The target is a HxlR-type helix-turn-helix protein from the Bacteroidota/Chlorobiota group, or possibly one domain of it. The site is a mostly helical surface formed by an early helix and the one near the C-terminus, and the binder is a 115-residue nanobody.

Target: MFVCSPETCPVTYTTSIIGGRWKPIIIYLISEGICRFGDMQRSMPLITKTMLTQELRDLERNGIIHRQVFAEIPPRVEYSLTDWGKKTLPVLQAMAVWGNEFRAKQ

Starting nanobody: QVQLQESGGGLVQPGGSLRLSCAASGSISRIFEIGWYRQPPGKQREWVATIFSRGTTIYADSVKGRFAISRDNAKNTVYLQMNDLKPEDTAVYYCNAGHGGTDSWGQGTQVTVSS

A model of the two together, with the target as the first chain:
Amino acid sequence: MFVCSPETCPVTYTTSIIGGRWKPIIIYLISEGICRFGDMQRSMPLITKTMLTQELRDLERNGIIHRQVFAEIPPRVEYSLTDWGKKTLPVLQAMAVWGNEFRAKQ
Amino acid sequence: QVQLQESGGGLVQPGGSLRLSCAASGSISRIFEIGWYRQPPGKQREWVATIFSRGTTIYADSVKGRFAISRDNAKNTVYLQMNDLKPEDTAVYYCNAGHGGTDSWGQGTQVTVSS
Repeated sequence: MFVCSPETCPVTYTTSIIGGRWKPIIIYLISEGICRFGDMQRSMPLITKTMLTQELRDLERNGIIHRQVFAEIPPRVEYSLTDWGKKTLPVLQAMAVWGNEFRAKQ
Repeated sequence: QVQLQESGGGLVQPGGSLRLSCAASGSISRIFEIGWYRQPPGKQREWVATIFSRGTTIYADSVKGRFAISRDNAKNTVYLQMNDLKPEDTAVYYCNAGHGGTDSWGQGTQVTVSS
């Protein structure tokens, strides 16, 4: 009987929330203090505005980031990591260590 | 396009220390990540450490606790402080800015730890 599925695998569940091409980069950028939409877009020149908007919404919906609007003229919007968002950092750092070691040997 | 130049290598006894420098020809303040790599004699190149734009660092297990990477944006330089050096740390050391589009490697700087 085959029992391994996305619904039961915690690794697959994790990647459904913080995986993909952009979500890890966005989490790292926010952790480094790059927390406004325009600054993120400048740090990721290949991302479209539509894609960045969708990625941020997904991360917010899943409780990884928090979006705050400051009452200024014009309004200032900043993103920050939630407590759960901060807990993703050791996971992403472990992936980066593995990726750096694997890439160096290629 | 930022050009990188490694320096600070040399011959050192086991247990000793060295500080490597990676000087950039242009500003490093907006380079997202800069890393140190090494190639031991007769072996494949391996990753050593990475520093991100705002100072977060990650290390290979073999150097964790002994090496420290840092950056000085005003001097456009990244450093690798190597303490408690061991013979297995003998290698040519390279720095590389993987952000910004070049895969070229410089000549590196030789570190030799003689027992």

Numbering is sequential along each chain, with no antibody scheme. All structures here are models, and the effects on binding are estimates that nobody has tested at the bench.

At the start, the nanobody's CDRs meet target Tyr28, Leu29 and Glu32 on the early helix and Ala96, Val97 and Asn100 on the later one. Framework residues Trp47 and Tyr37 extend the contact to target Glu101 and Ala104. Each step mutates the nanobody and is compared with the parent sequence, meaning the best design so far.

The first step puts leucine in place of Thr50, a CDR2 residue that hydrogen-bonds to target Asn100. Following this mutation, the nanobody is predicted to bind more weakly, and the parent stays. The variant cannot be placed reliably on the target. Leucine is larger and has no hydroxyl, so lost bonding or crowding could be responsible.

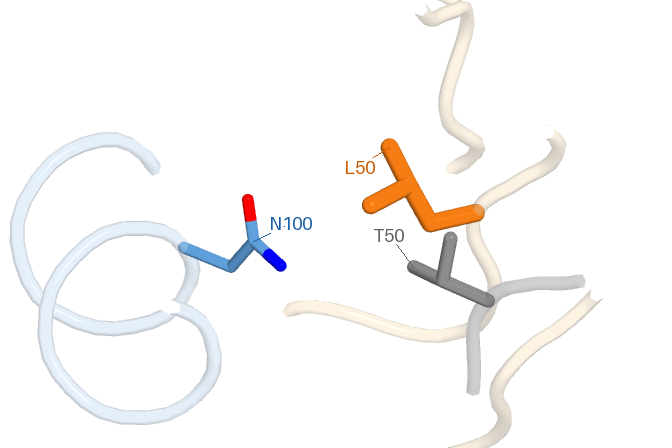
Leucine in place of Thr50 near target Asn100, with the old side chain gray, the new one orange and target residues blue. Dashes in these pictures mark polar contacts in a single prediction; only those that persist from model to model count as bonds in the text.

Next come tyrosine in place of Phe52 and asparagine in place of Arg54, both in CDR2. Phe52 only grazes target Glu32, while Arg54 lies against it and makes hydrogen bonds involving both backbones. Benchmarked against the parent, the pair ranks lower for predicted binding and is dropped. With no dependable model of the complex, neither mutation can be singled out.

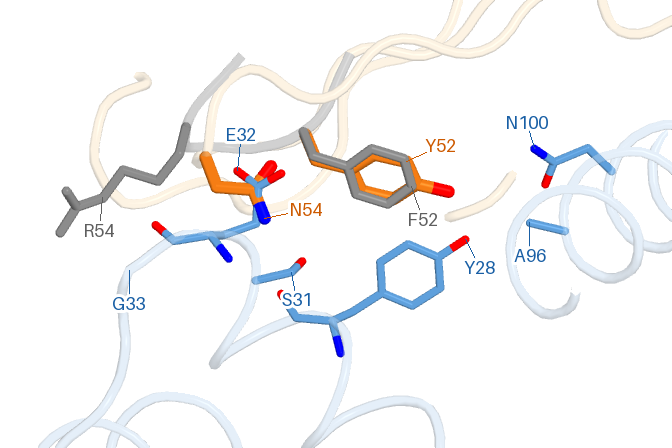
Tyr52 and Asn54, laid onto the earlier pose, near target Tyr28, Glu32, Ala96 and Asn100.

Serine in place of Arg54 changes that same Glu32 contact on its own. Interaction with the target is expected to be essentially unaffected, so the parent stays. Serine still rests against Glu32 without the hydrogen bonds, and binder Phe32 loses target Leu29. Arginine's length and charge seem dispensable, even beside an acid.

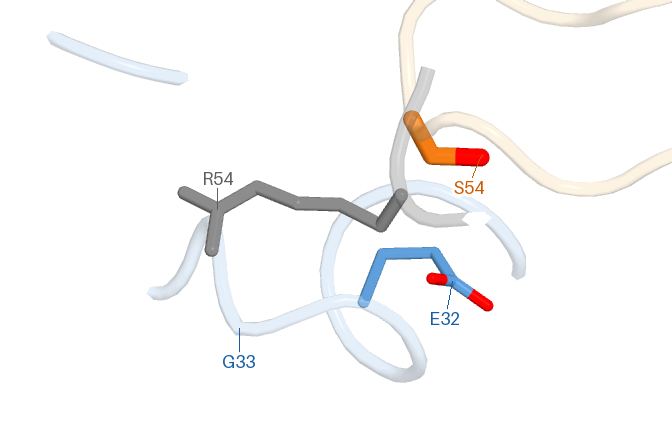
Serine in place of Arg54, with target Glu32 and Gly33.

The next step combines tyrosine in place of Thr50, the partner of target Asn100, with glycine in place of Arg54, the partner of target Glu32. Its modelled binding is judged worse, and it is set aside. No trustworthy pose emerges. Bulk at position 50 would fit the leucine result, though the glycine is a confounder.

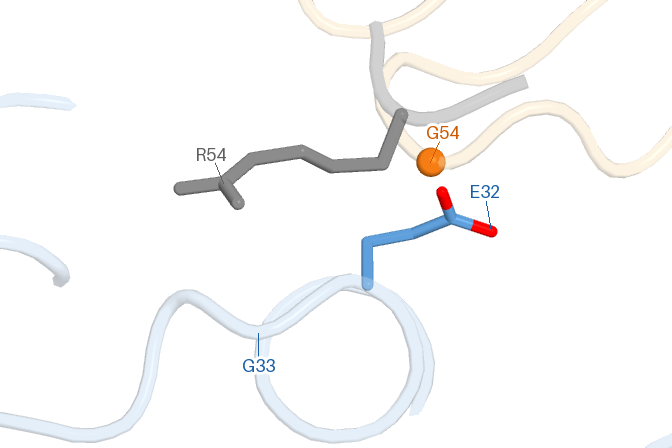
Glycine in place of Arg54, with target Glu32 and Gly33.

Glycine in place of Arg54 is then paired with glutamine in place of Glu33, a CDR1 residue that just brushes target Arg103. Predicted affinity improves, and this becomes the parent. Gln33 hydrogen-bonds to target Asn100, Gly54 keeps a backbone bond to Glu32, and binder Phe32 loses Leu29. Unlike a carboxylate, an amide can donate as well as accept hydrogen bonds, which may suit Asn100, but the two mutations share the credit.

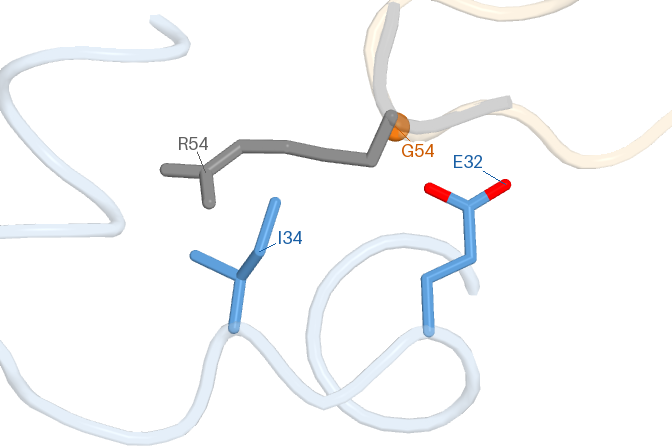
Glycine in place of Arg54 near target Glu32 and Ile34, with the old binder laid onto the new pose.

Now try tyrosine in place of Phe52 with serine in place of Gly54. Phe52 skims target Tyr28, Glu32 and Ala96, and Gly54 has its backbone bond to Glu32. The modelled interface is plausibly as stable as before, and neither is kept. Tyr52 leans on Tyr28 and Ser54 on Glu32, while binder Tyr37 reaches target Arg103 and Thr56 hydrogen-bonds to Tyr28. Extra contacts do not automatically add up to a gain.

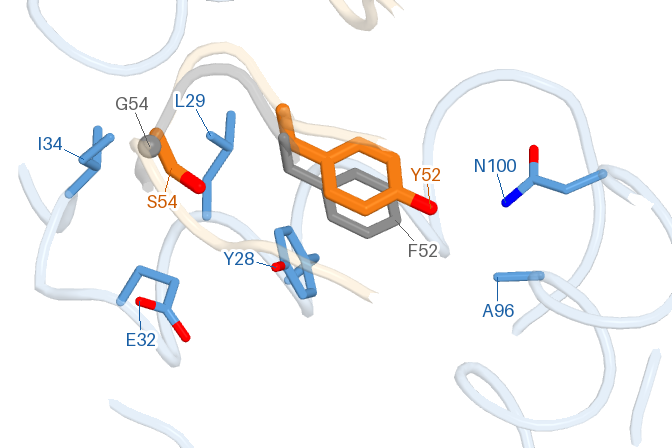
Tyr52 and Ser54 among target Tyr28, Leu29, Glu32, Ala96 and Asn100.

In CDR3, tyrosine in place of Asp103 alters a salt bridge to target Arg103 (the matching numbers are coincidence). This binder is predicted to bind about as strongly as the parent, which stays. Tyrosine both hydrogen-bonds to the arginine and lies against it, perhaps making up for the lost charge pair. Binder Tyr37 loses a hydrogen bond to Arg103, and Ile58 gains contact with target Val97.

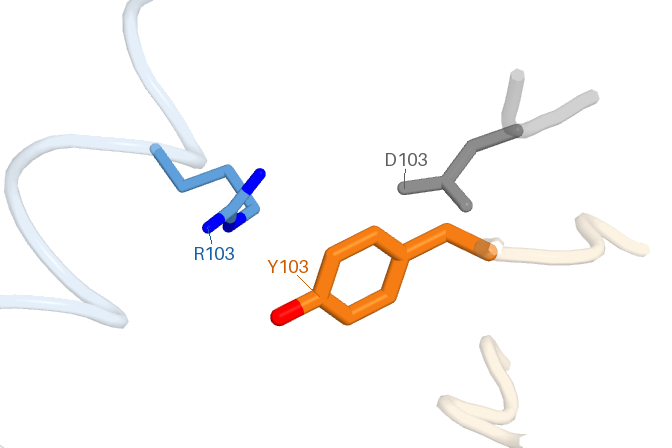
Tyrosine in place of Asp103 beside target Arg103, with the old binder laid onto the new pose.

Also in CDR3, methionine in place of Gly98 adds a side chain where there is only fleeting contact with target Arg103. The variant ranks about equally for computed binding and is not carried forward. Methionine settles against the arginine, so there appears to be room, but filling it brings no clear benefit.

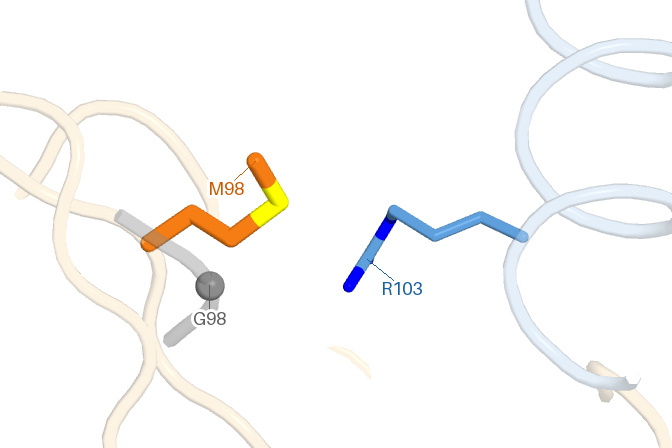
Methionine in place of Gly98 beside target Arg103, with the old binder laid onto the new pose.

The following step puts serine in place of Gly55 in CDR2 and leucine in place of Gly98. These glycines are marginally in touch with target Glu32 and Arg103, respectively. Interaction with the target is predicted to be favoured, and both join the parent. Ser55 bonds to Glu32 through side chain and backbone, while Leu98 only grazes Arg103 in this model. Binder Gly54 gains a backbone bond to target Tyr28, and Ile58 contacts Val97. A hydroxyl suits a carboxylate, making serine the easier explanation, though it is not tested alone.

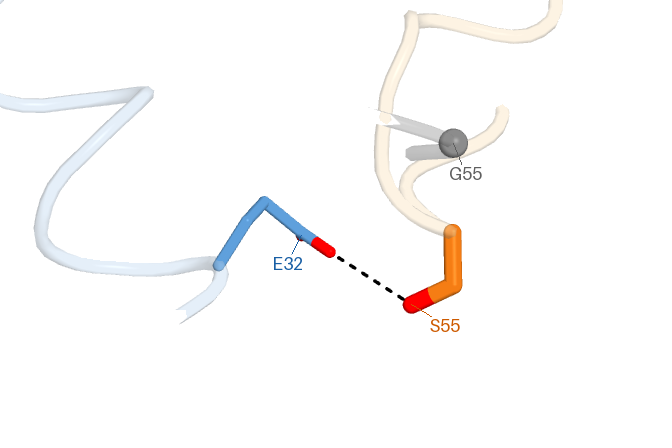
Serine in place of Gly55, with target Glu32.

Threonine in place of Arg30 comes with aspartate in place of Phe52. Arg30, in CDR1, has no lasting target contact, whereas Phe52 now sits against target Tyr28. Computed binding is judged far worse, and the pair is discarded. The complex cannot be modelled with confidence. Trading a ring for a negative charge near target Glu32 is the likelier cause, but Arg30 could matter indirectly.

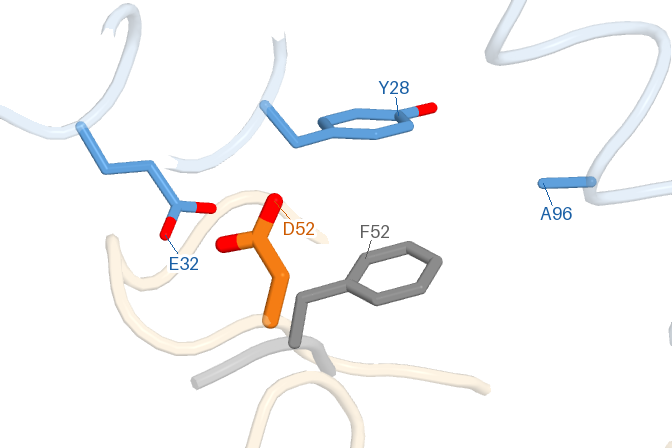
Aspartate in place of Phe52, with target Tyr28, Glu32 and Ala96.

Proline in place of Gly54 removes the backbone NH from a residue whose backbone bonds to target Tyr28. Predicted affinity rises above the parent's, and proline is kept. Its ring nestles against both Tyr28 and Glu32, although Ser55 gives up its backbone bond to Glu32. This is a single mutation, so the gain is its own, probably from compact packing and a stiffer loop.

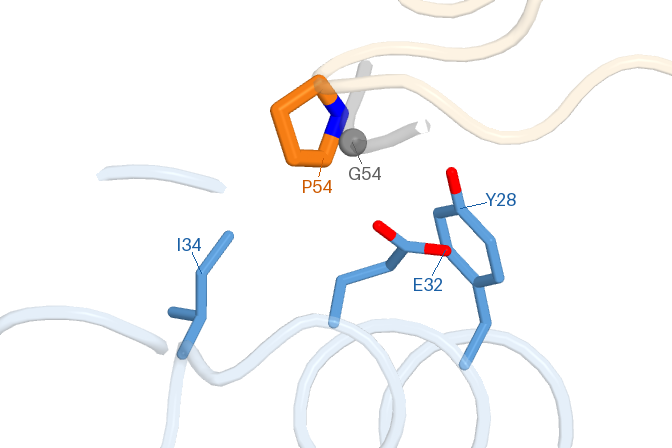
Proline in place of Gly54, with target Tyr28, Glu32 and Ile34.

Next are valine in place of Phe52 and isoleucine in place of Ser53. Phe52 lightly touches target Tyr28, Ala96 and Asn100, and Ser53 has a backbone bond to Tyr28. The modelled interface is plausibly much less stable, so the parent stands. Val52 makes no consistent contact and Ile53 merely brushes target Leu29. Binder Phe32 picks up target Ile25, but Pro54 loses Tyr28 and Ile58 loses Ala96, suggesting that these branched residues together unseat CDR2.

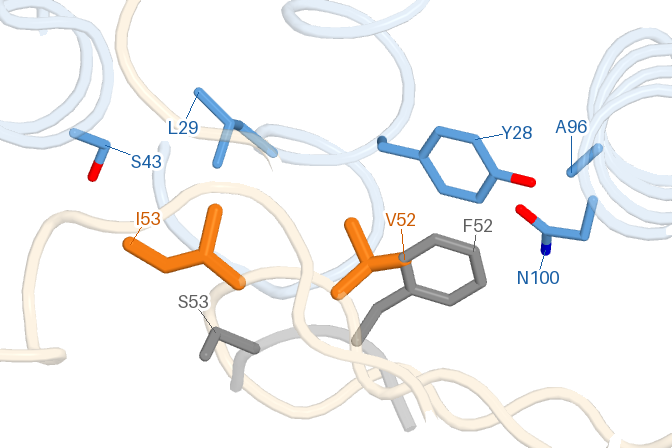
Val52 and Ile53 near target Tyr28, Leu29, Ala96 and Asn100.

Lysine in place of Thr50 and tyrosine in place of Pro54 change both the bond to target Asn100 and the packing against Tyr28 and Glu32. This binder is predicted to bind far more weakly and is dropped. It has no credible pose, like the other variants that enlarge position 50, though losing proline may contribute.

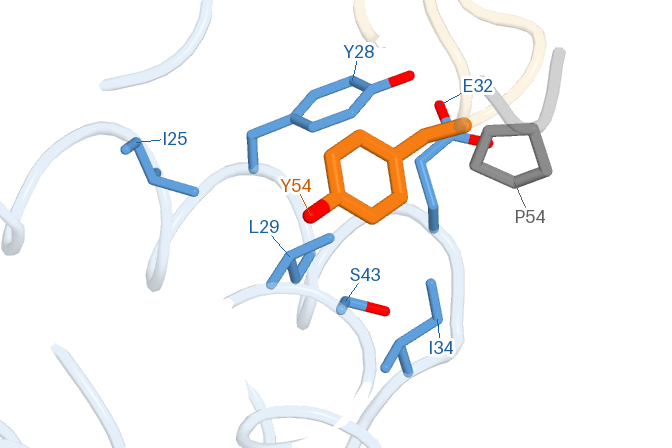
Tyrosine in place of Pro54, laid onto the earlier pose, near target Tyr28, Leu29, Glu32 and Ile34.

Serine in place of Asp103 revisits the salt bridge to target Arg103. It ranks far lower for predicted binding, and aspartate stays. Serine makes no sustained target contact, and Pro54 also loses Tyr28. Since tyrosine is tolerated in an earlier parent, what seems to count is reaching and bonding to the arginine, with or without a charge.

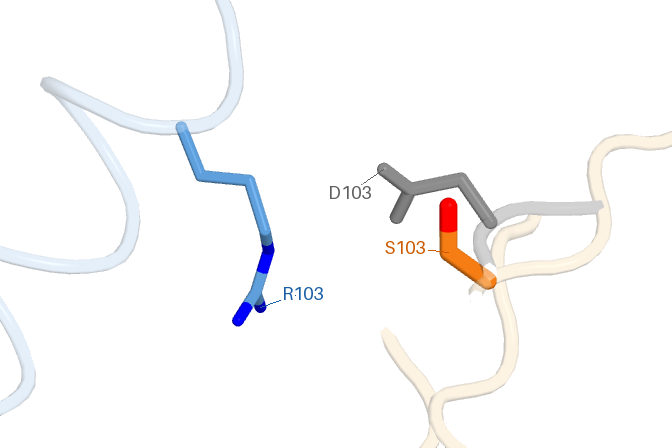
Serine in place of Asp103, with target Arg103.

Another step puts lysine in place of Pro54, which contacts target Tyr28 and Glu32, and tryptophan in place of Asp103, the partner of Arg103. Interaction is expected to be strongly disfavoured, and neither is adopted. Lys54 contacts Glu32 and bonds to it through the backbone, while Trp103 lies against Arg103 without a hydrogen bond. Binder Ser53 gains a bond to Glu32 and Phe32 regains Leu29, but Gln33, Arg45 and Ser55 lose bonds to target Asn100, Lys105 and Glu32, respectively. Either mutation could be driving this wider rearrangement.

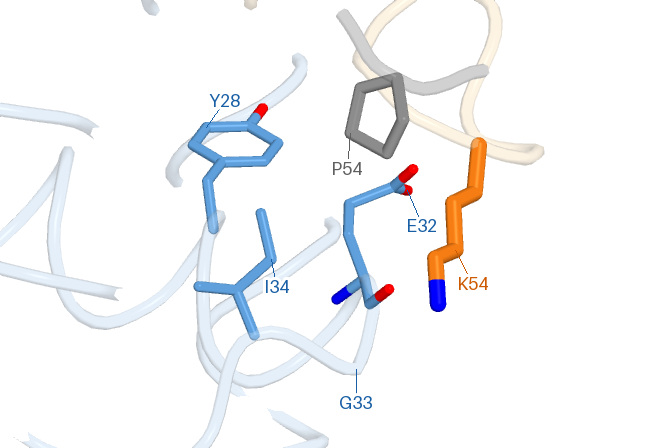
Lysine in place of Pro54, with target Tyr28, Glu32, Gly33 and Ile34.

Glutamine in place of Ile58 changes a CDR2 residue that covers target Gln93, Ala96 and Val97. Its computed binding is judged much worse, so isoleucine remains. Glutamine retains only Val97, and binder Ser53, Pro54 and Thr56 all lose contacts with Tyr28. Binder Phe32 reaches target Ile25 and Asn96 bonds to Arg103, evidently without compensating. A polar amide probably suits this largely nonpolar patch poorly, letting the loop shift.

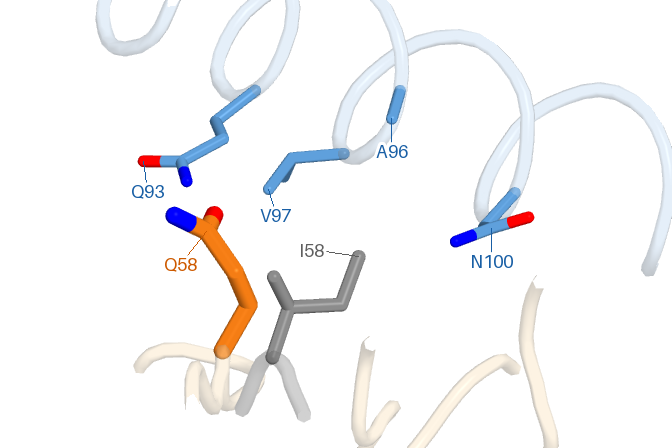
Glutamine in place of Ile58, with target Gln93, Ala96, Val97 and Asn100.

Aspartate in place of Ser53 changes a residue whose backbone bonds to target Tyr28. Predicted affinity declines, and serine stays. The backbone bond survives and binder Asn96 gains one to Arg103, so the contacts do not explain the drop. Repulsion from target Glu32 is one possibility.

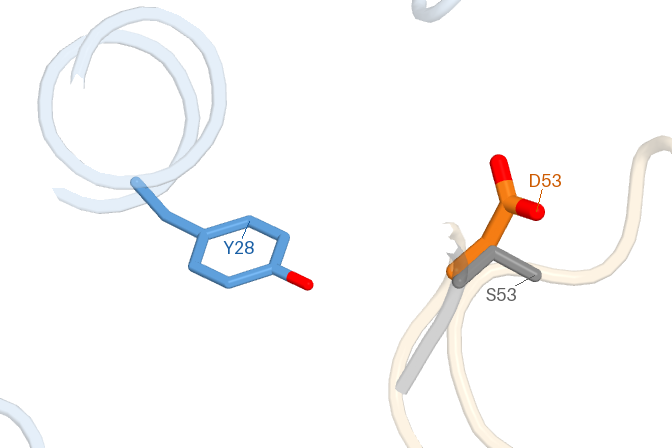
Aspartate in place of Ser53, with target Tyr28.

The best design overall carries glutamine in place of Glu33, proline in place of Arg54, serine in place of Gly55 and leucine in place of Gly98. It is predicted to bind far better than the starting nanobody, with moderate confidence in the modelled interface.

Final nanobody: QVQLQESGGGLVQPGGSLRLSCAASGSISRIFQIGWYRQPPGKQREWVATIFSPSTTIYADSVKGRFAISRDNAKNTVYLQMNDLKPEDTAVYYCNALHGGTDSWGQGTQVTVSS

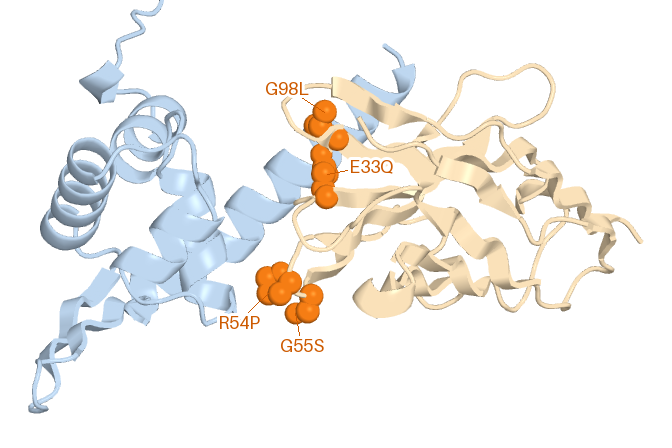
The final complex, with the target pale blue, the binder pale orange and side chains that differ from the start as orange spheres.

Around target Tyr28 and Glu32, the predictions favor a compact CDR2: an aromatic ring at 52, serine at 53, proline at 54, and hydroxyls at 55 and 56 for the carboxylate. Target Asn100 is served by small, neutral Thr50 and the amide of Gln33. The patch around target Ala96 and Val97 prefers nonpolar Ile58, and target Arg103 wants a bonding partner at binder position 103, either aspartate or, in an earlier parent, tyrosine. Leu98 also rests against that arginine in the final model, though its own contribution is unproven. Binder Phe32 adds contact with Tyr28, and framework residues Tyr37, Gln44, Arg45 and Trp47 cover the later helix from Val97 to Lys105, but none of these is varied.

The same predictions argue against larger residues at 50, acids at 52 or 53, a polar amide at 58, and a side chain at 103 too short to reach the arginine. Be wary, too, of swapping out Pro54 or branching 52 and 53, although that evidence comes from paired mutations.